# Fitting a helical minibinder to a VapC toxin

How do you hold a surface that is partly greasy, partly charged and partly exposed backbone? Our site, on a type II toxin-antitoxin system VapC family toxin from Pleomorphomonadaceae, puts methionines, arginines, an aspartate and main-chain polar groups side by side. Every structure and binding effect here is computed, and none is measured.

The target: MRLVADCSIVTALCLGEDAPQFRASIDAFRAVMMTATVFVPSLWPTELANAIVNAERRHRVEPSDRERLVEDGFAMSPVVEEALDRDGLLRLMALATRHGLTVYDALYVDLALRTGSVLASLDGAMLRAARKEGIAVLGDPA

The starting 65-residue binder: NKDEKKKKKIKIIEELIKEFKEPTKKIYEKMKEAGDSDEEKKKLKKQLKRVKRKFNLLIRVELRR

Predicted structure:
């Protein structure tokens, strides 16, 4: 299975999130992780760092957990895509505009389209855009 | 309920162990079939390393919950 995962579901898995509204998505992500090929956009490592720093600021993790959480994210062995060229950026901007997404969220939807991947995320706007594009969402009913 | 949560945790861990065994078994079978191909064996060892890293991650997360 080819999978695109954003930092929302990655950090939720790594921090042991068990909120009922996210449970189905997190359980599905756990179930496919062993065998899935995970693709992420070039910005993903920076977004992971930002997510960890924000979790620390909110006292969800200690400063001593930073290195471990980075290691946890990379233990998923993601294939990190090269930065987009000019034509890729224009395609990305059109996708973001069409769905009212930030370009950062559109990166994940665009990558899922190009790789034929299932999308794993907890971000509602990203998921709505993915469904409109015909992208399968992990945790959705078949 | 703490007992129900513990049972669910144990079940998840047991499923992870089962899910780890199947892909690793397939990789070992392919290594036997690769014969003397150093390049194919290198690819299979890299795949095995990825599966082991993912397994260790999922177990660590579940034990911390």
């Amino acid at each position: 299975m080819r999978l695109v995962a954003d930092c929302s579901i990655v950090t939720a898995l790594c921090l042991g999130e068990d909120a009922p509204q996210f449970r189905a998505s997190i359980d599905a992500f756990r179930a496919v992780m062993m065998t899935a090929t995970v693709f992420v956009p070039s910005l993903w490592p920076t977004e992971l760092a930002n997510a960890i720093v924000n979790a620390e600021r909110r006292h969800r993790v200690e400063p001593s957990d930073r290195e471990r959480l980075v290691e946890d994210g990379f233990a998923m062995s993601p294939v990190v895509e090269e930065a987009l060229d000019r034509d890729g950026l224009l395609r990305l901007m059109a996708l973001a505009t069409r769905h009212g997404l930030t370009v950062y969220d559109a990166l994940y939807v665009d990558l899922a389209l190009r790789t034929g991947s299932v999308l794993a995320s907890l971000d509602g706007a990203m998921l709505r855009a993915a469904r409109k594009e015909g992208i399968a969402v992990l945790g959705d009913p078949a | 309920n703490k007992d129900e949560k513990k049972k669910k945790k144990i079940k998840i861990i047991e499923e992870l162990i089962k899910e780890f065994k199947e892909p690793t078994k397939k990789i070992y079978e392919k290594m036997k079939e690769a014969g003397d191909s150093d390049e194919e064996k290198k690819k299979l060892k890299k795949q095995l390393k990825r599966v082991k890293r993912k397994f260790n991650l999922l177990i660590r997360v579940e034990l911390r919950r």

The binder meets the site with two helices. Each round makes one or more swaps in the reference, the best design so far.

## 1. L57M

Binder L57, in the second helix, rests against target D72 and A75. Methionine is predicted to boost binding and enters the reference. It touches the same residues, so its flexible chain may simply fit better. Nearby, binder R65 gains a hydrogen bond to the backbone of target G16.

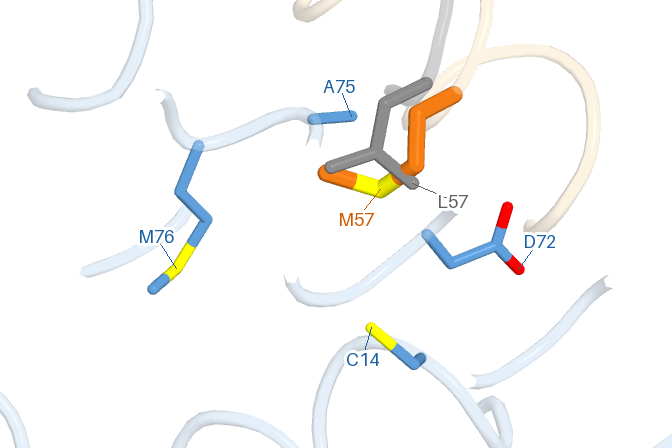
L57M beside target C14, D72, A75 and M76, with the old side chain gray, the new one orange and target residues blue. Throughout, dashed lines are the polar contacts of just the one model drawn; the text counts only contacts that most of the models share.

## 2. R64P

Near that helix's end, binder R64 hydrogen-bonds to the backbone of target C14, lies against R68 and pairs with D72. Proline ranks far lower, and no reliable bound arrangement emerges. It cannot supply arginine's polar contacts and probably distorts the helix.

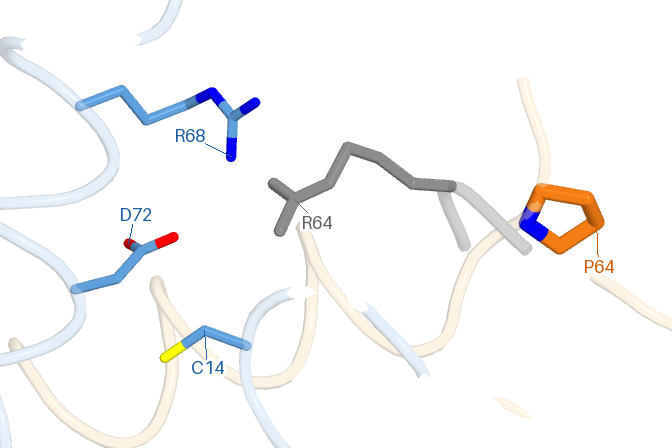
R64P with target C14, R68 and D72.

## 3. R65Y

The binder's terminal R65 bonds to target G16 and pairs with D18, but sits near the like-charged R30. Tyrosine ranks about level, so the reference stands. The ring lies on target L15 and G16, perhaps trading polar contacts for comparable packing.

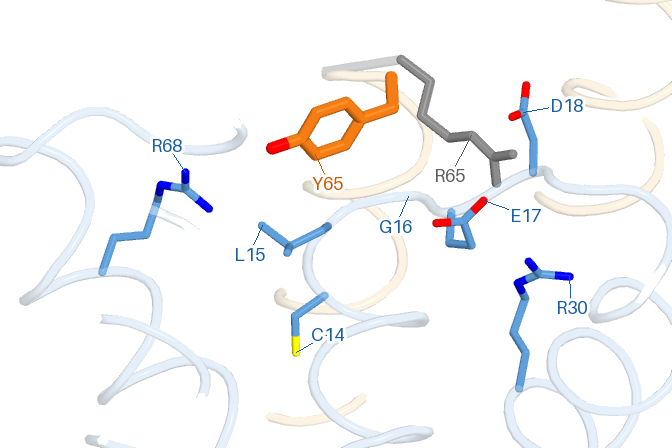
R65Y with target residues including L15, G16, D18 and R30.

## 4. F20Q

In the first helix, binder F20 only grazes target M34. The calculation has no real preference about glutamine, and we keep phenylalanine. Q20 settles against M34, suggesting that a ring is optional at this stage.

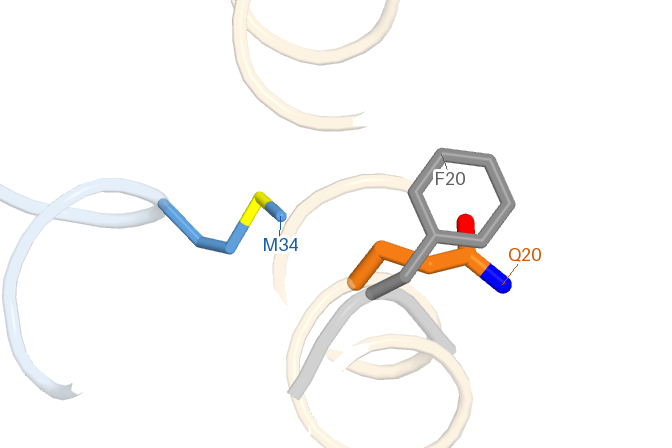
F20Q with target M34.

## 5. F55M

Binder F55 leans on target M34 from the second helix. Methionine is expected to hurt badly, leaving the complex without a dependable pose. A broad, rigid ring may support M34 in a way that a flexible chain cannot.

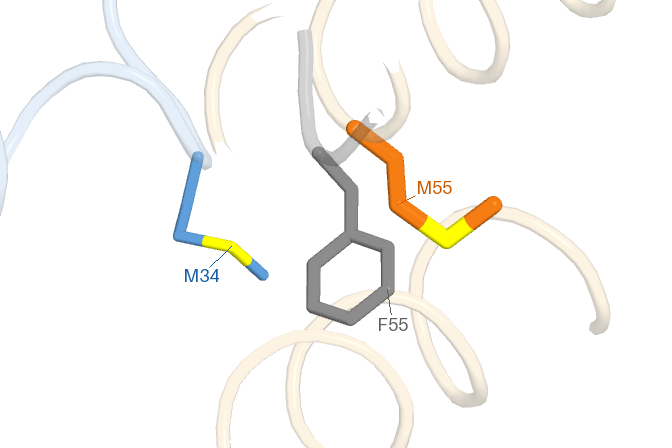
F55M with target M34.

## 6. E19I + K54R + F55Y + R65N

Binder E19 touches target A31, F55 touches M34, and R65 bonds to G16 and D18. Binder K54 hydrogen-bonds to the backbone of target M33 and A36. The combination is favored by the calculation and becomes the reference.

Binder R54 extends the backbone bonding to target M34, M76 and S77, as suits a guanidinium group that donates in several directions. I19 covers target A31 and M34, Y55 keeps a ring on M34, and N65 stays on G16 without repelling R30. This round cannot divide the credit.

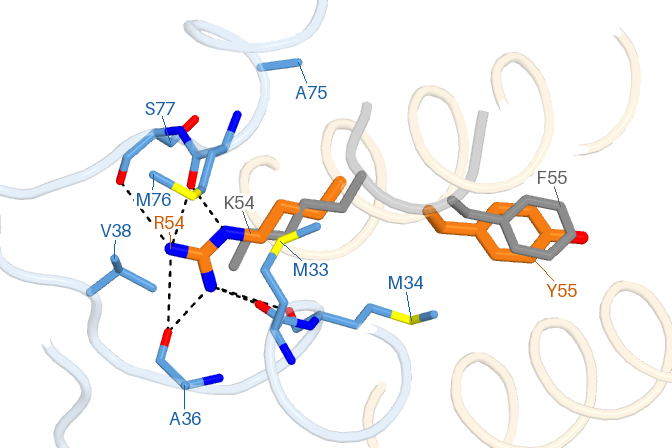
K54R + F55Y with target residues including M33, M34, A36, M76 and S77.

## 7. P23L + R50L + Y55M + V61L

Binder P23 contacts target T35, R50 contacts S77, Y55 contacts M34, and V61 contacts C14. The set is predicted to diminish binding sharply. Binder L23 shifts to target M34 and L61 adds target L13, while binder R54 loses its bond to M34. Round 5 makes Y55M a suspect, though any of these swaps could contribute.

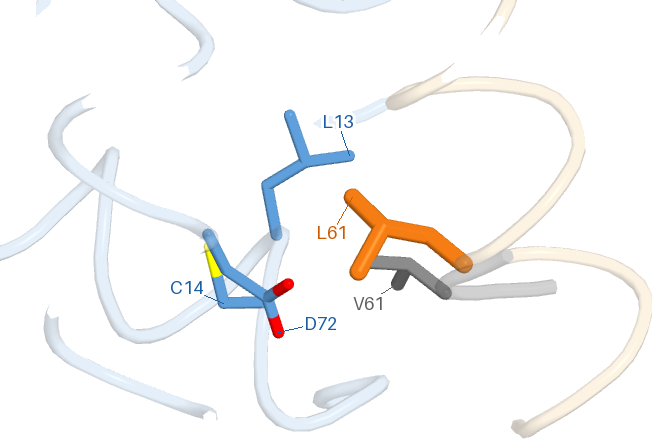
V61L with target L13, C14 and D72.

## 8. Q47Y

Binder Q47, in the second helix, has no lasting contact with the target. Tyrosine ranks lower and is dropped. Its ring merely brushes target T35, which does little to explain the loss.

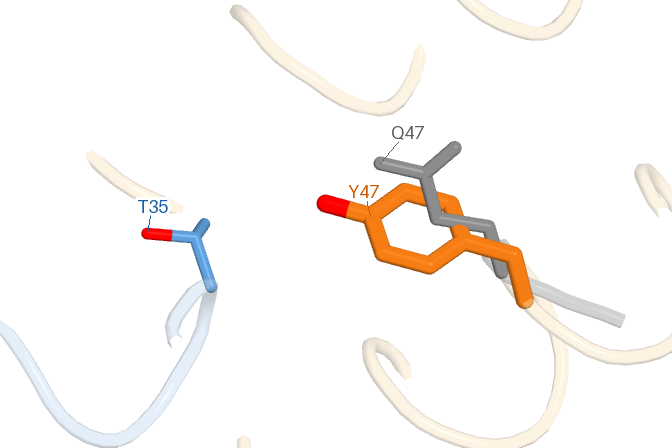
Q47Y with target T35.

## 9. K41A

Binder K41 sits earlier in that helix, clear of the target. Alanine is expected to make little difference and is not kept. It makes no contact either, which likely explains the indifference.

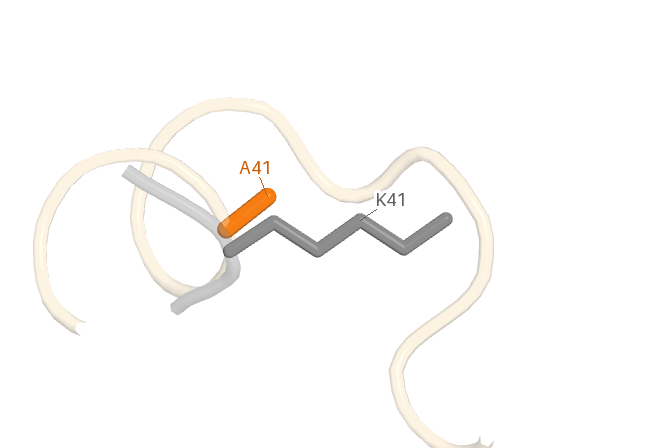
K41A, with no target residue close enough to draw.

## 10. L16D

Binder L16, in the first helix, lies along target R30. Aspartate is strongly disfavored by the calculation. It does form a salt bridge with R30, but binder I12 comes off that arginine and F20 comes off target M34. Arginine has a greasy stem, and covering it seems to matter more here than matching its charge.

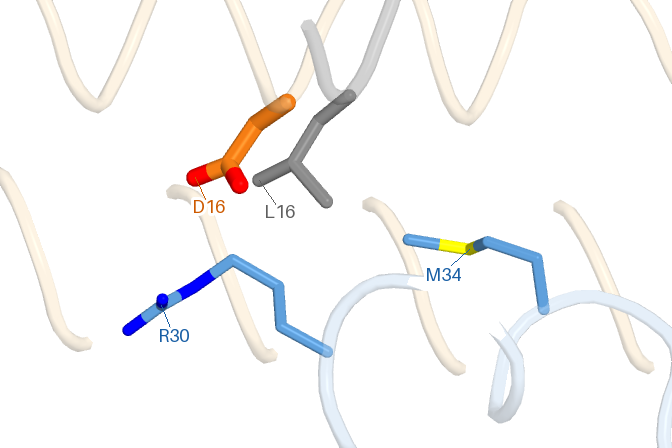
L16D with target R30 and M34.

## 11. K8S + F20L + E62V + R64K

Binder K8 sits near the like-charged target R23, and F20 now rests on M34. Binder E62 and R64 form salt bridges with target R30 and D72, respectively. Together, the swaps are expected to hurt.

Binder S8 leaves the target and L20 stays on M34. Both bridges disappear, as binder V62 scarcely reaches target R30 and K64 only lies against R68. Binder R54 also loses some backbone bonds. These losses are plausible causes, but none is isolated.

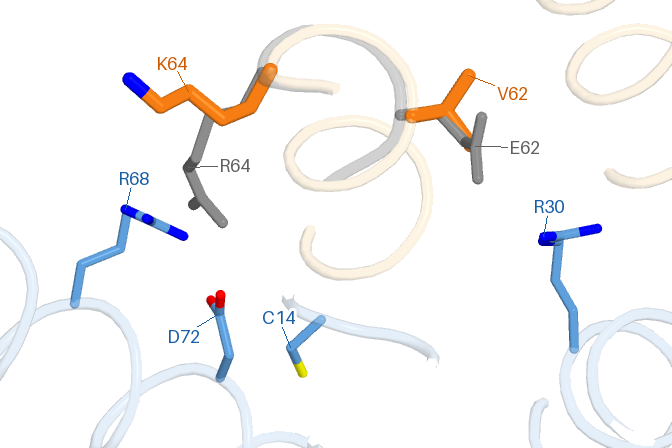
R64K + E62V with target C14, R30, R68 and D72.

## 12. R54N

Binder R54 bonds to the target backbone at M33, M34, A36, M76 and S77. Asparagine is predicted to diminish binding. It retains the bonds to M33 and M76, but appears too short to span the whole patch, even with binder R50 picking up target A36.

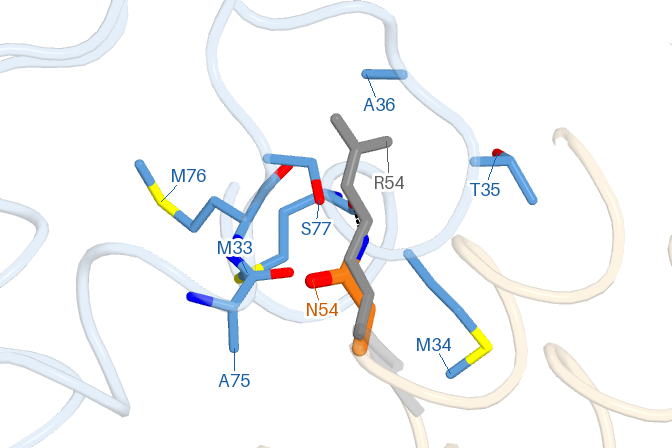
R54N with target residues including M33, M34, A36, M76 and S77.

## 13. R50I

Binder R50 rests on target S77. With isoleucine the design ranks about the same, and arginine stays. I50 also touches S77, so this contact apparently needs no charge.

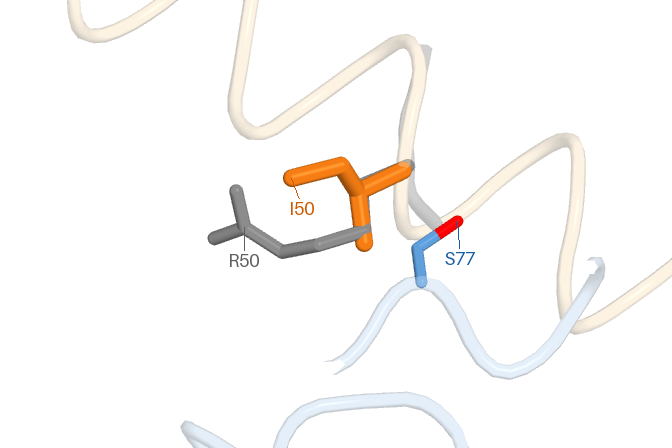
R50I with target S77.

## 14. K8S + R60I + R64L + N65M

Binder K8 is near target R23, R60 and R64 both pair with target D72, and N65 touches G16. This variant ranks far lower, and its placement on the target is too uncertain to read contacts from. Removing both partners of D72 may be responsible, although the other swaps cannot be cleared.

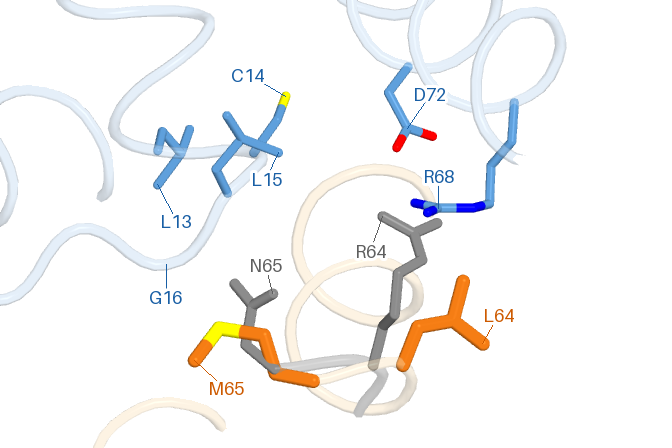
R64L + N65M laid onto the earlier design's pose, with target residues including C14, G16, R68 and D72.

## 15. F20L

Binder F20 sits against target M34. Leucine is expected to hurt severely, although it still touches M34. The contacts do not explain this. Glutamine was tolerated in an earlier reference, and round 11 included leucine with a smaller loss, so the surroundings may matter.

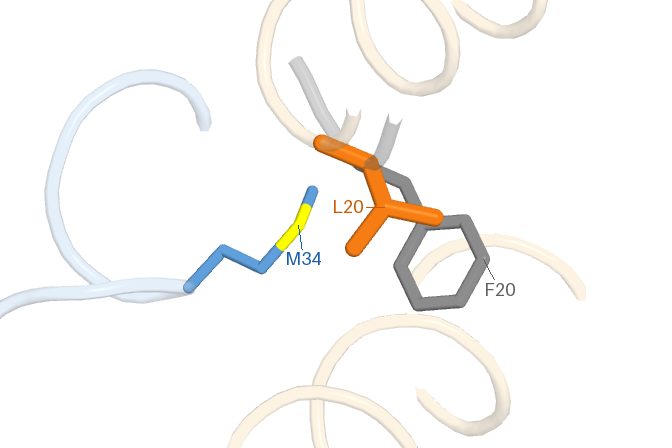
F20L with target M34.

## 16. R60A

Binder R60 forms a salt bridge with target D72. Alanine is predicted to leave binding roughly unchanged, and the reference stands. A60 has no stable target contact, but binder R64 still pairs with D72, which may make R60 dispensable.

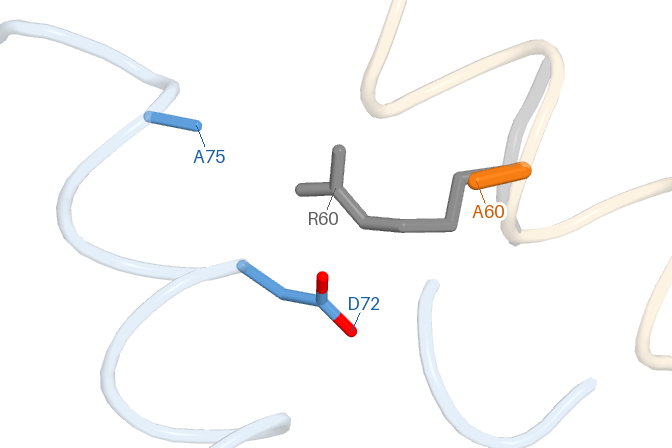
R60A with target D72 and A75.

## 17. P23A

Binder P23, within the first helix, touches target T35. Alanine is expected to help and joins the reference. It hardly reaches T35, while binder R64 regains its bond to the backbone of target C14. The benefit may come from a more regular helix, since alanine restores the backbone NH that proline lacks. Leucine would too, but it is bulkier and came only with other swaps.

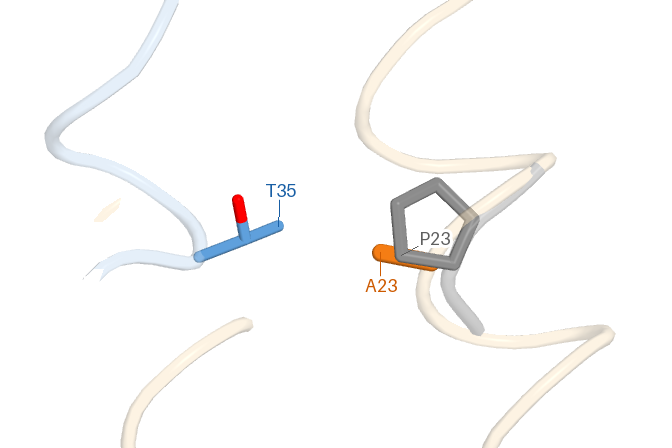
P23A with target T35.

## 18. E39K

Binder E39, early in the second helix, does not engage the target. Reversing its charge ranks about level, so glutamate remains. K39 makes no contact either. Binder R53 and R64 lose backbone bonds to target F74 and C14, respectively, without evident cost.

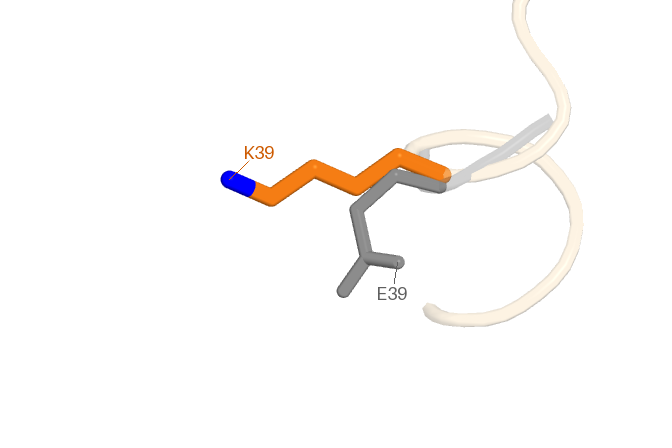
E39K, with no target residue close enough to draw.

## What this target wants

The best design carries E19I + P23A + K54R + F55Y + L57M + R65N. It ranks far higher than the start, and its interface is predicted with confidence.

Its sequence: NKDEKKKKKIKIIEELIKIFKEATKKIYEKMKEAGDSDEEKKKLKKQLKRVKRRYNMLIRVELRN

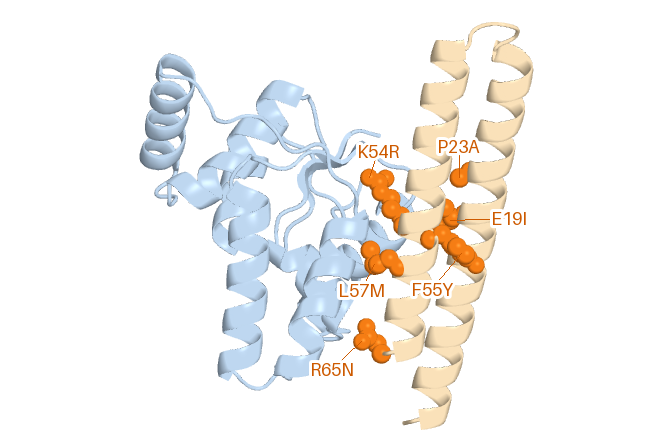
The final complex, with the target pale blue, the binder pale orange and side chains that differ from the start as orange spheres.

The predictions favor a nonpolar cradle around target M34, built from binder L16, I19, F20, V51, Y55 and L58, with an aromatic ring at 55. Beside it, they favor a long hydrogen-bond donor at binder 54, where arginine ties together the backbone of target M33, M34, A36, M76 and S77.

They also favor methionine at binder 57, against target M33, D72 and A75, and alanine over proline at binder 23. Target R30 appears best served by nonpolar cover from binder I12 and L16, with E62 supplying the opposite charge. Target D72 seems to want a positive partner, which binder R64 can provide. Binder positions 39, 41, 50, 60 and 65 tolerate the single swaps tried.

On the binder, the calculation advises against aspartate at 16, leucine at 20, tyrosine at 47, asparagine at 54, methionine at 55 and proline at 64, and it gives reason for caution about removing the arginines at 60 and 64 together.